Side-chain variants of a minibinder against Killer suppression protein HigA

The starting design is a helical minibinder of 69 residues, modelled against loops and strand residues of Killer suppression protein HigA. All structures and binding effects described here are inferred by computation, not observed in experiments.

Target sequence: MLVKYENKKIEDICFDKRKMVQKLGQRQSKKLTQRLNEIKASDNLAILSMLPAPRCHQLKGKRDNQFAVDLVHPFRLIFEPYHDPMPLKSDGGFDLSKITTILIIEVVDYHD

Starting design: SIKKEIKKFLKEKEKDLNEWKKRGIQKYIDAVENGASDDELKAILAEILRNRIFAKEEREFLRKLKEKL

Computed backbone of the complex, before any changes:
Amino acid sequence: MLVKYENKKIEDICFDKRKMVQKLGQRQSKKLTQRLNEIKASDNLAILSMLPAPRCHQLKGKRDNQFAVDLVHPFRLIFEPYHDPMPLKSDGGFDLSKITTILIIEVVDYHD
Amino acid sequence: SIKKEIKKFLKEKEKDLNEWKKRGIQKYIDAVENGASDDELKAILAEILRNRIFAKEEREFLRKLKEKL
Repeated sequence: MLVKYENKKIEDICFDKRKMVQKLGQRQSKKLTQRLNEIKASDNLAILSMLPAPRCHQLKGKRDNQFAVDLVHPFRLIFEPYHDPMPLKSDGGFDLSKITTILIIEVVDYHD
Repeated sequence: SIKKEIKKFLKEKEKDLNEWKKRGIQKYIDAVENGASDDELKAILAEILRNRIFAKEEREFLRKLKEKL
């Protein structure tokens, strides 16, 4: 999939390995690199969602337009579909097989 | 008016939106300022709802206001 970044801060963390390790530590940085590679190698969000290890899932409540993949517990990478028009199924849910571009939002800790 | 109530809601939410979402809601704000018809405003709101600019709770609220136009 094509990967875009919401802002310069998250883009720099994802592209600059020294800044990534400085911000996240070695273990999280290895996992983040692995997740970004899996995202880039997946043709669409349906394919990414079939991988067991990332545990890719749609968020609920106030963030139900966003998705998460696991880093090293308790951290997750948050992203959202980036399309206009947005690919939706007839029931109004995301058509994951047609989502081919995503926007990286942030790395979050469950405890915050 | 319903037009102004919707505009107020969108402006209040704007600060929490990223740039592509802000552009999506600005289309409605500009249309109100330019005197667009209720039908044109409804069409713009349908685009905002479809593009998942907002989460479910805000979409339901906005859909109710759109019905009152």

On binder helix 2, Trp20 hydrogen-bonds to target Glu80 and rests against Tyr82, while Lys21 forms a salt bridge with Glu80. Nearby, loop residue Asn18 lies against target Glu6. On helix 3, Arg50 leans on target Pro85, and Asn51 hydrogen-bonds to target Asp84 and the Met86 backbone.

In the binder's next loop, Arg52 lies against target Leu88 and Phe94, hydrogen-bonds to the Gly92 backbone, and bonds through its own backbone to Asn65. Binder Ala55 meets target Lys62. Helix 4 engages target Asp64 through the Lys56 backbone and a salt bridge from Arg59. Every swap is in the binder, and each design is made from and compared with the current lead, initially the starting design.

Design 1. Asn51Gln, Arg52Met and Lys56Arg together are strongly disfavored by the calculation. No reliable binding pose emerges. Methionine lacks the polar tip of Arg52, and the longer glutamine may misalign the bonds to target Asp84 and Met86, but the effects cannot be separated here.

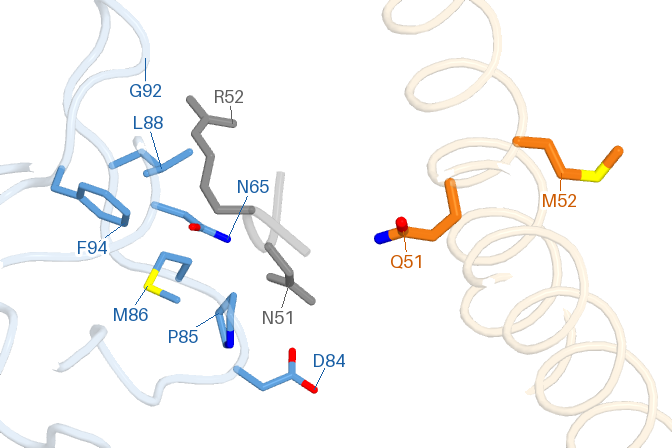
Arg52Met and Asn51Gln with target Asn65, Asp84, Met86, Leu88 and Phe94, showing old side chains in gray, new ones in orange and target residues in blue. Only one of the repeated predictions is pictured each time, with dashes for its possible hydrogen bonds; a bond that most other predictions lack is treated as absent in the text.

Design 2. Arg23Ile, Arg52Glu and Lys56Asn are predicted to be highly deleterious. The binder cannot be placed with confidence. Arg23 only grazes target Tyr82 and Lys56 bonds through its backbone, so the likeliest cause is the short, acidic replacement for Arg52 beside target Leu88 and Phe94.

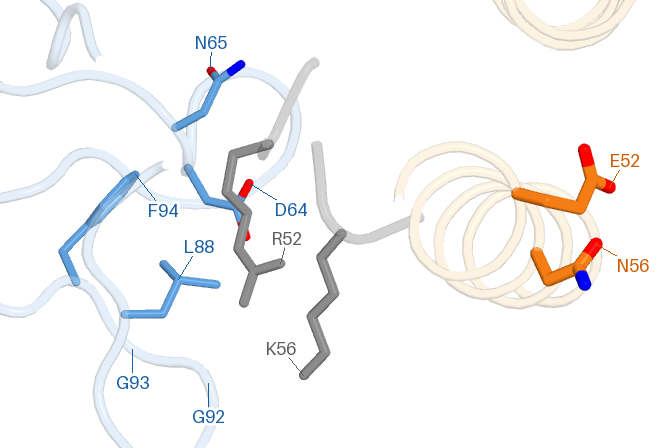
Arg52Glu and Lys56Asn with target Asp64, Asn65, Leu88 and Phe94.

Design 3. Asn18Ser, Phe54Leu and Phe61Glu are strongly favored by the calculation, and all are carried forward. Where Asn18 rests on target Glu6, Ser18 hydrogen-bonds to target Glu80, a suitable partner for its hydroxyl. Leu54 makes a backbone hydrogen bond to target Asn65, which Phe54 only brushes. Position 61 has no persistent contact in either form. Elsewhere, binder Glu19 gains a backbone bond to target Glu6, despite their like charges, and Arg59 loses its salt bridge to target Asp64. The new bonds plausibly outweigh these costs, though no single swap can be credited.

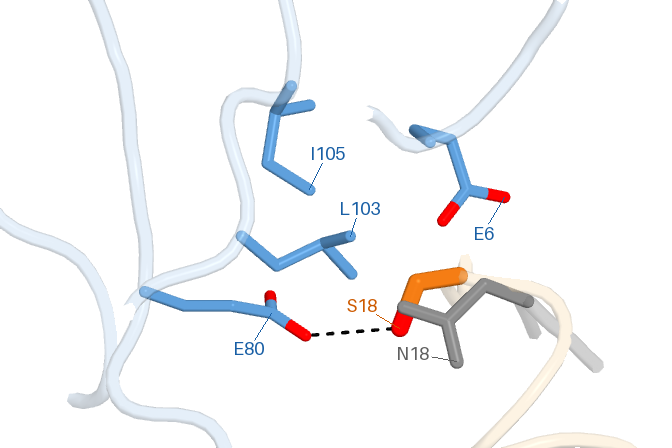
Asn18Ser with target Glu6, Glu80, Leu103 and Ile105.

Design 4. Glu19Lys is predicted to be highly deleterious. Lysine might be expected to relieve repulsion from target Glu6 while keeping the backbone bond, yet no dependable pose results. The contacts do not explain this.

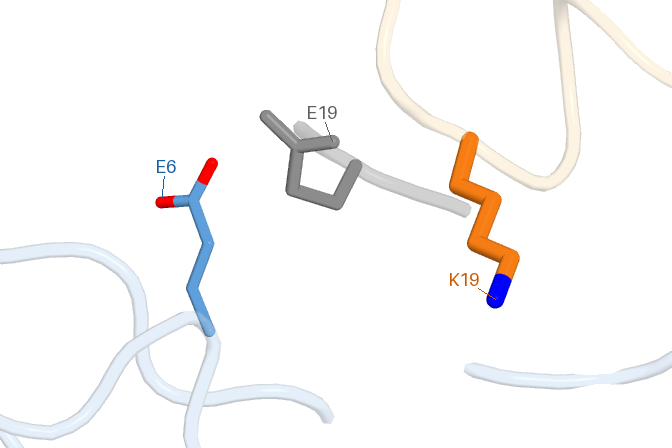
Glu19Lys with target Glu6.

Design 5. Lys56Arg is predicted to be beneficial, and this design becomes the current lead. Both residues bond to target Asp64 through the backbone, so the contacts leave the gain unexplained. The result suggests that the other swaps caused the loss in design 1, although the background there differs.

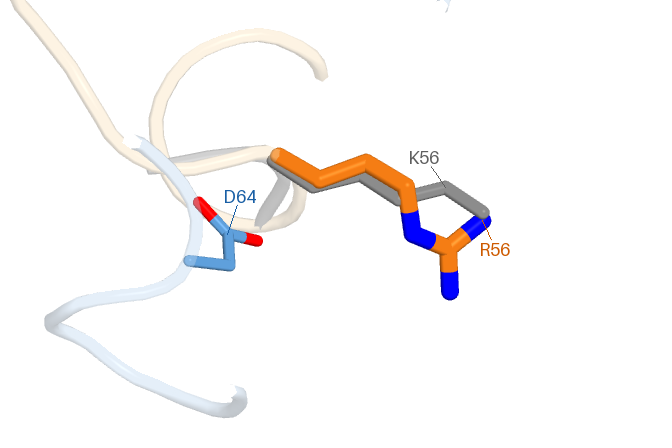
Lys56Arg with target Asp64.

Design 6. The calculation strongly disfavors Ser1Asn, Arg23Lys and Gln26Lys. Positions 1 and 26 have no lasting target contact before or after, and position 23 gives up only a glancing one with target Tyr82. The Leu54 backbone bond to target Asn65 also disappears, suggesting an indirect effect on that binder loop.

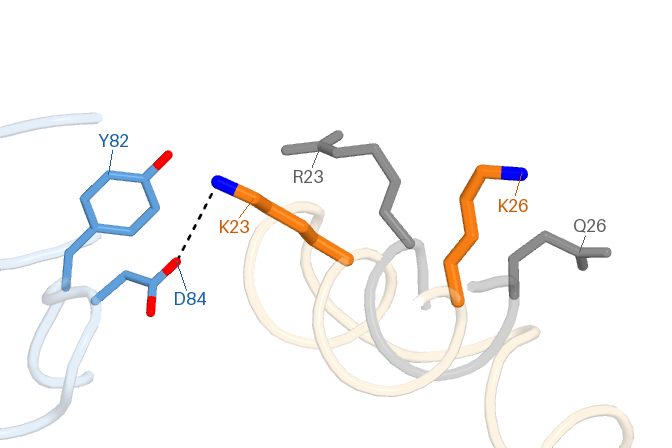
Arg23Lys and Gln26Lys with target Tyr82 and Asp84.

Design 7. Arg50Lys is predicted to be severely deleterious. Although the charge is conserved, the binder's placement becomes uncertain. Arginine's broad, flat end may cover target Pro85 in a way that lysine cannot.

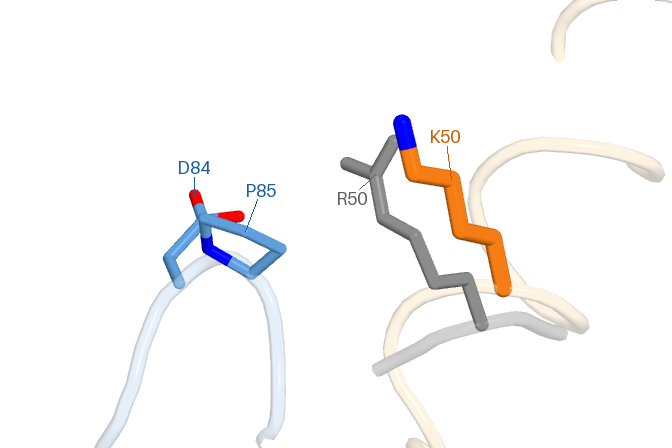
Arg50Lys with target Asp84 and Pro85.

Design 8. Lys21Arg is heavily disfavored by the calculation. Arginine keeps the salt bridge to target Glu80 and adds packing against Asn65 and Glu80, so no lost contact accounts for the result. The bulkier group may fit this space less comfortably.

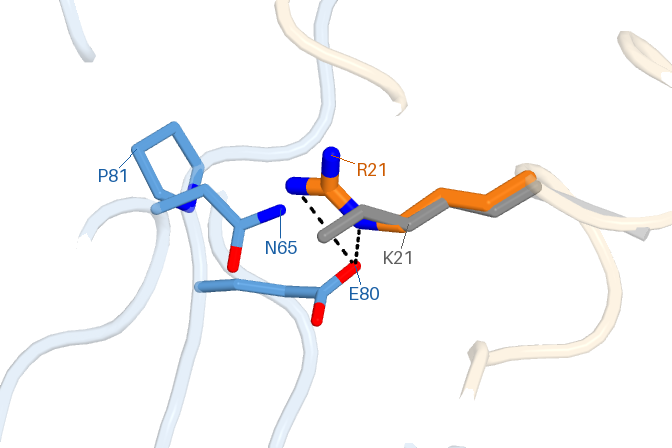
Lys21Arg with target Asn65, Glu80 and Pro81.

Design 9. Ala55Thr is predicted to be highly deleterious. Alanine sits against target Lys62, whereas threonine yields no convincing complex. Its branched side chain probably crowds a close approach between binder and target loops.

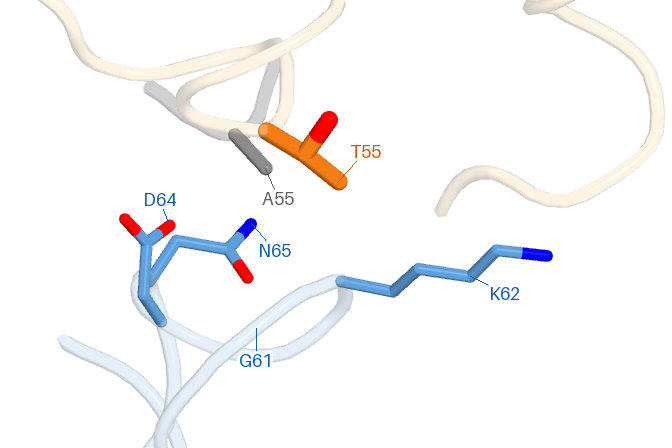
Ala55Thr with target Gly61, Lys62, Asp64 and Asn65.

Design 10. Glu19Asp, Arg52Pro and Ala55Leu are strongly disfavored by the calculation. The pose is unresolved. Proline restricts the backbone and cannot match arginine's reach toward target Leu88 and Phe94, while leucine adds bulk beside target Lys62. Either could contribute, as could the shorter acid near target Glu6.

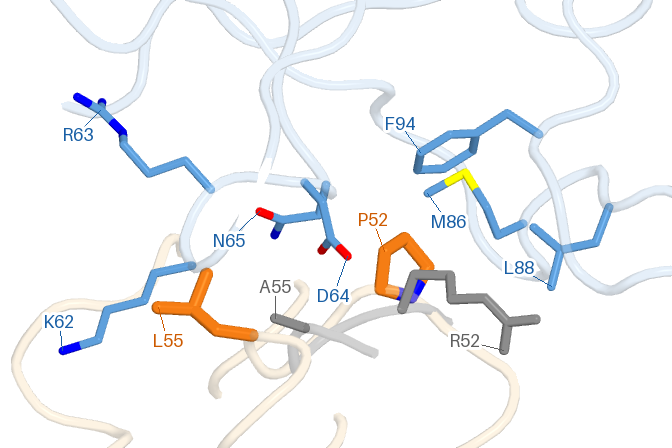
Arg52Pro and Ala55Leu with target Lys62, Asn65, Leu88 and Phe94.

Design 11. Arg52Tyr, Glu58Arg and Arg59Trp are predicted to be severely deleterious. No trustworthy pose is found. In the current lead, Glu58 forms a salt bridge with target Lys62, which arginine would presumably repel. Tyrosine may also fail to reproduce the Arg52 contacts, and tryptophan adds bulk where Arg59 only skims target Asp64 and Asn65.

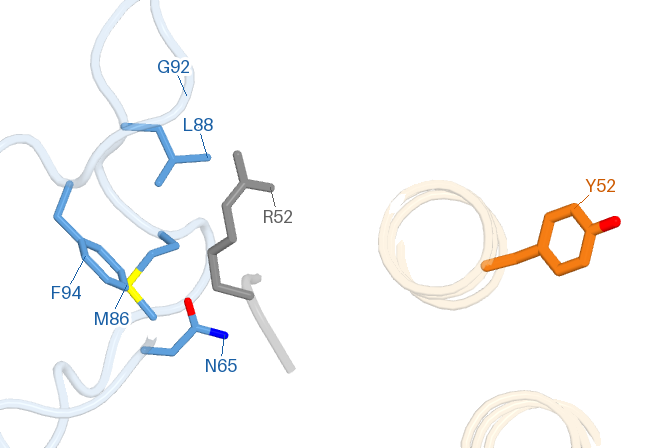
Arg52Tyr with target Asn65, Met86, Leu88, Gly92 and Phe94.

Design 12. The calculation strongly disfavors Lys21Tyr. Tyrosine cannot form the salt bridge to target Glu80, and the binder has no well-defined placement. Together with design 8, this suggests that the site prefers a side chain both positive and slender.

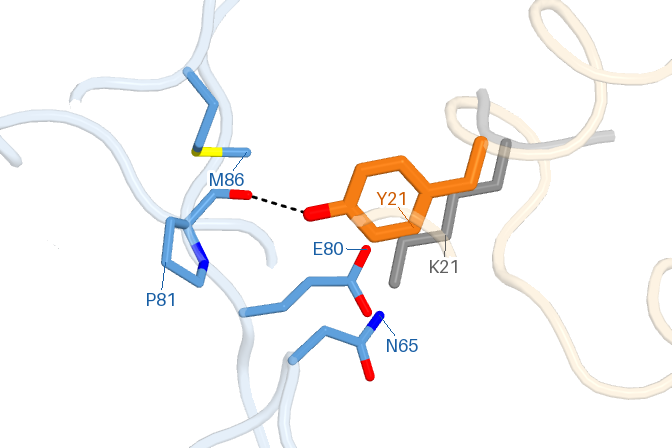
Lys21Tyr with target Asn65, Glu80, Pro81 and Met86.

Design 13. Trp20Tyr, Arg52Gln and Leu54Phe are predicted to be highly deleterious. The modelled complex is unreliable. In the current lead, Trp20 bonds to target Glu80 while covering Tyr82 and Met86, a span that tyrosine may not match. Losing Arg52 and restoring Phe54 could also matter.

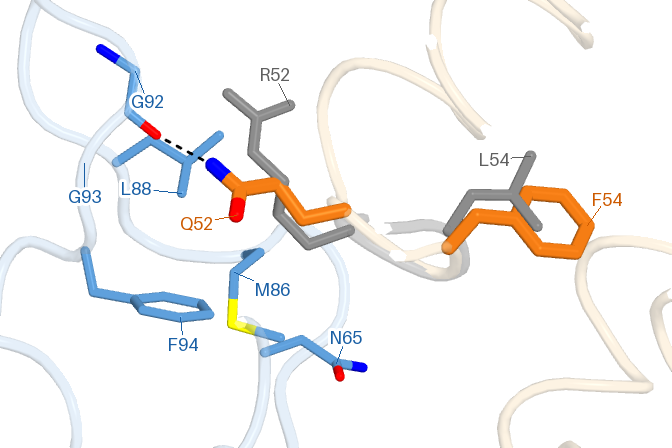
Arg52Gln and Leu54Phe with target Asn65, Met86, Leu88 and Phe94.

Design 14. Ser18His, Arg52Gln and Arg56Lys are heavily disfavored by the calculation. The pose is again uncertain. Histidine replaces the small hydroxyl side chain at target Glu80, glutamine offers less surface to target Leu88 and Phe94, and lysine reverses the swap favored in design 5. Their separate shares are unknown.

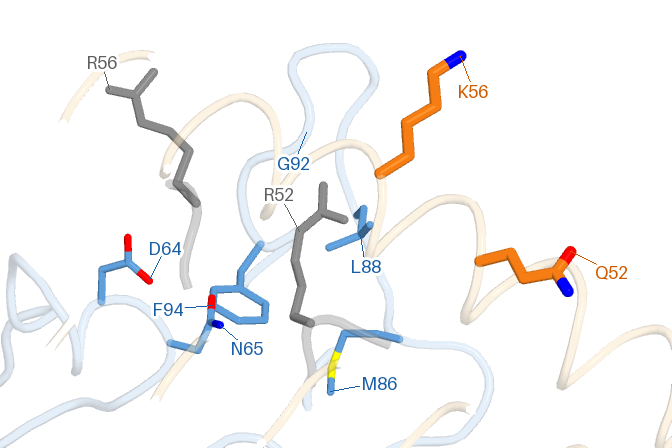
Arg52Gln and Arg56Lys with target Asp64, Asn65, Leu88 and Phe94.

Design 15. Arg52Gln, Arg56Tyr and Glu58Asp are predicted to be severely deleterious. No credible arrangement emerges. Besides the loss of Arg52, tyrosine removes a positive charge near target Asp64, and aspartate may be too short to pair with target Lys62.

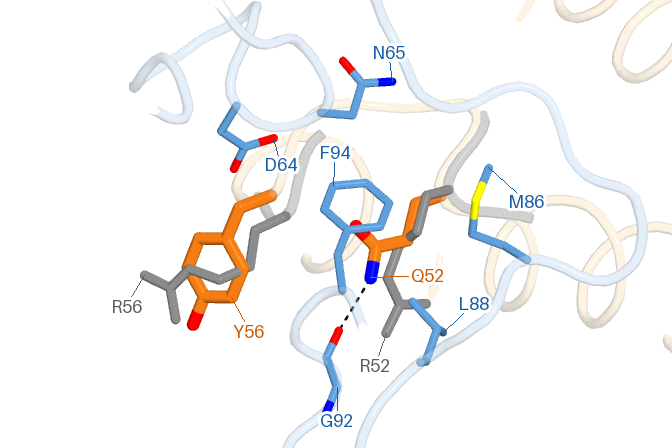
Arg52Gln and Arg56Tyr with target Asp64, Asn65, Leu88 and Phe94.

Design 16. The calculation strongly disfavors Leu54Phe, Glu58Asp and Arg59Ala. The binder adopts a different pose in which none of the new residues holds a target contact. These positions thus lose the backbone bond to target Asn65, the salt bridge to Lys62 and the light touch on Asp64 and Asn65, which together may help orient the binder.

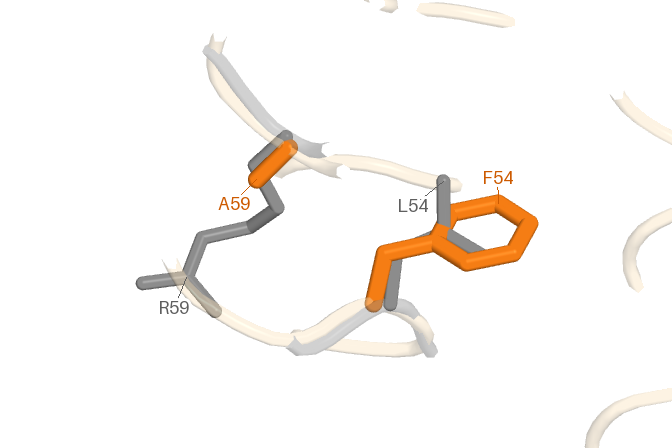
Close-up of the binder swaps Arg59Ala and Leu54Phe.

Design 17. Lys21Ala, Arg52Asn and Arg59Glu are predicted to be highly deleterious. The binder cannot be reliably positioned. Plausible causes include the missing salt bridge to target Glu80, a shorter reach toward target Leu88 and Phe94, and a new negative charge near target Asp64.

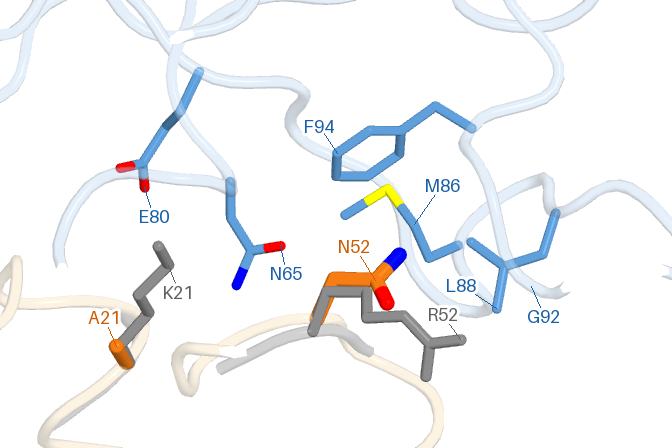
Arg52Asn and Lys21Ala with target Asn65, Glu80, Leu88 and Phe94.

The highest-ranked variant is design 5, carrying Asn18Ser, Phe54Leu, Lys56Arg and Phe61Glu. The calculation strongly favors it over the start and models its interface with confidence, although like charges remain close between binder Lys13 and target Lys62, and between binder Glu19 and target Glu6.

Final design: SIKKEIKKFLKEKEKDLSEWKKRGIQKYIDAVENGASDDELKAILAEILRNRILAREEREELRKLKEKL

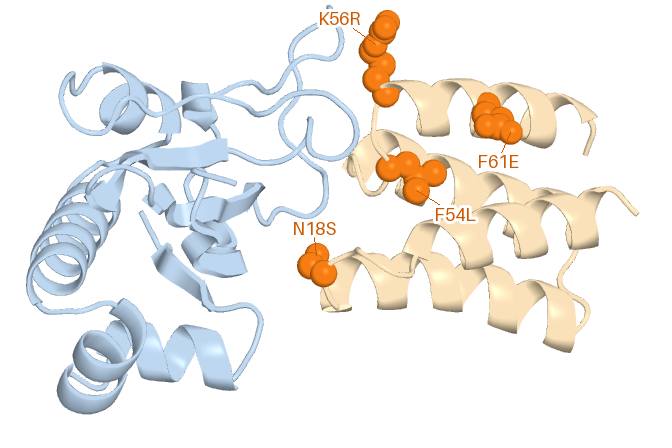
The final complex, with the target pale blue, the binder pale orange and side chains that differ from the start as orange spheres.

Against HigA, the predictions favor a binder that surrounds target Glu80 with a small hydroxyl at position 18, tryptophan at 20 and lysine at 21. Single swaps support Lys21, along with Glu19 near target Glu6, Arg50 on target Pro85, a small Ala55 against target Lys62 and Arg56 near target Asp64.

Support for Ser18, Trp20, Asn51, Arg52, Leu54 and Glu58 comes only from contacts and combined swaps. Among these, Arg52 appears central, offering both length for nonpolar packing and hydrogen bonding, and every design replacing it is strongly disfavored. Asn51 supplies a short amide for target Asp84, Leu54 a backbone bond to target Asn65, and Glu58 a long acid for target Lys62. The predictions argue against added bulk at 21 or 55, charge reversal at 19, and treating lysine and arginine as interchangeable.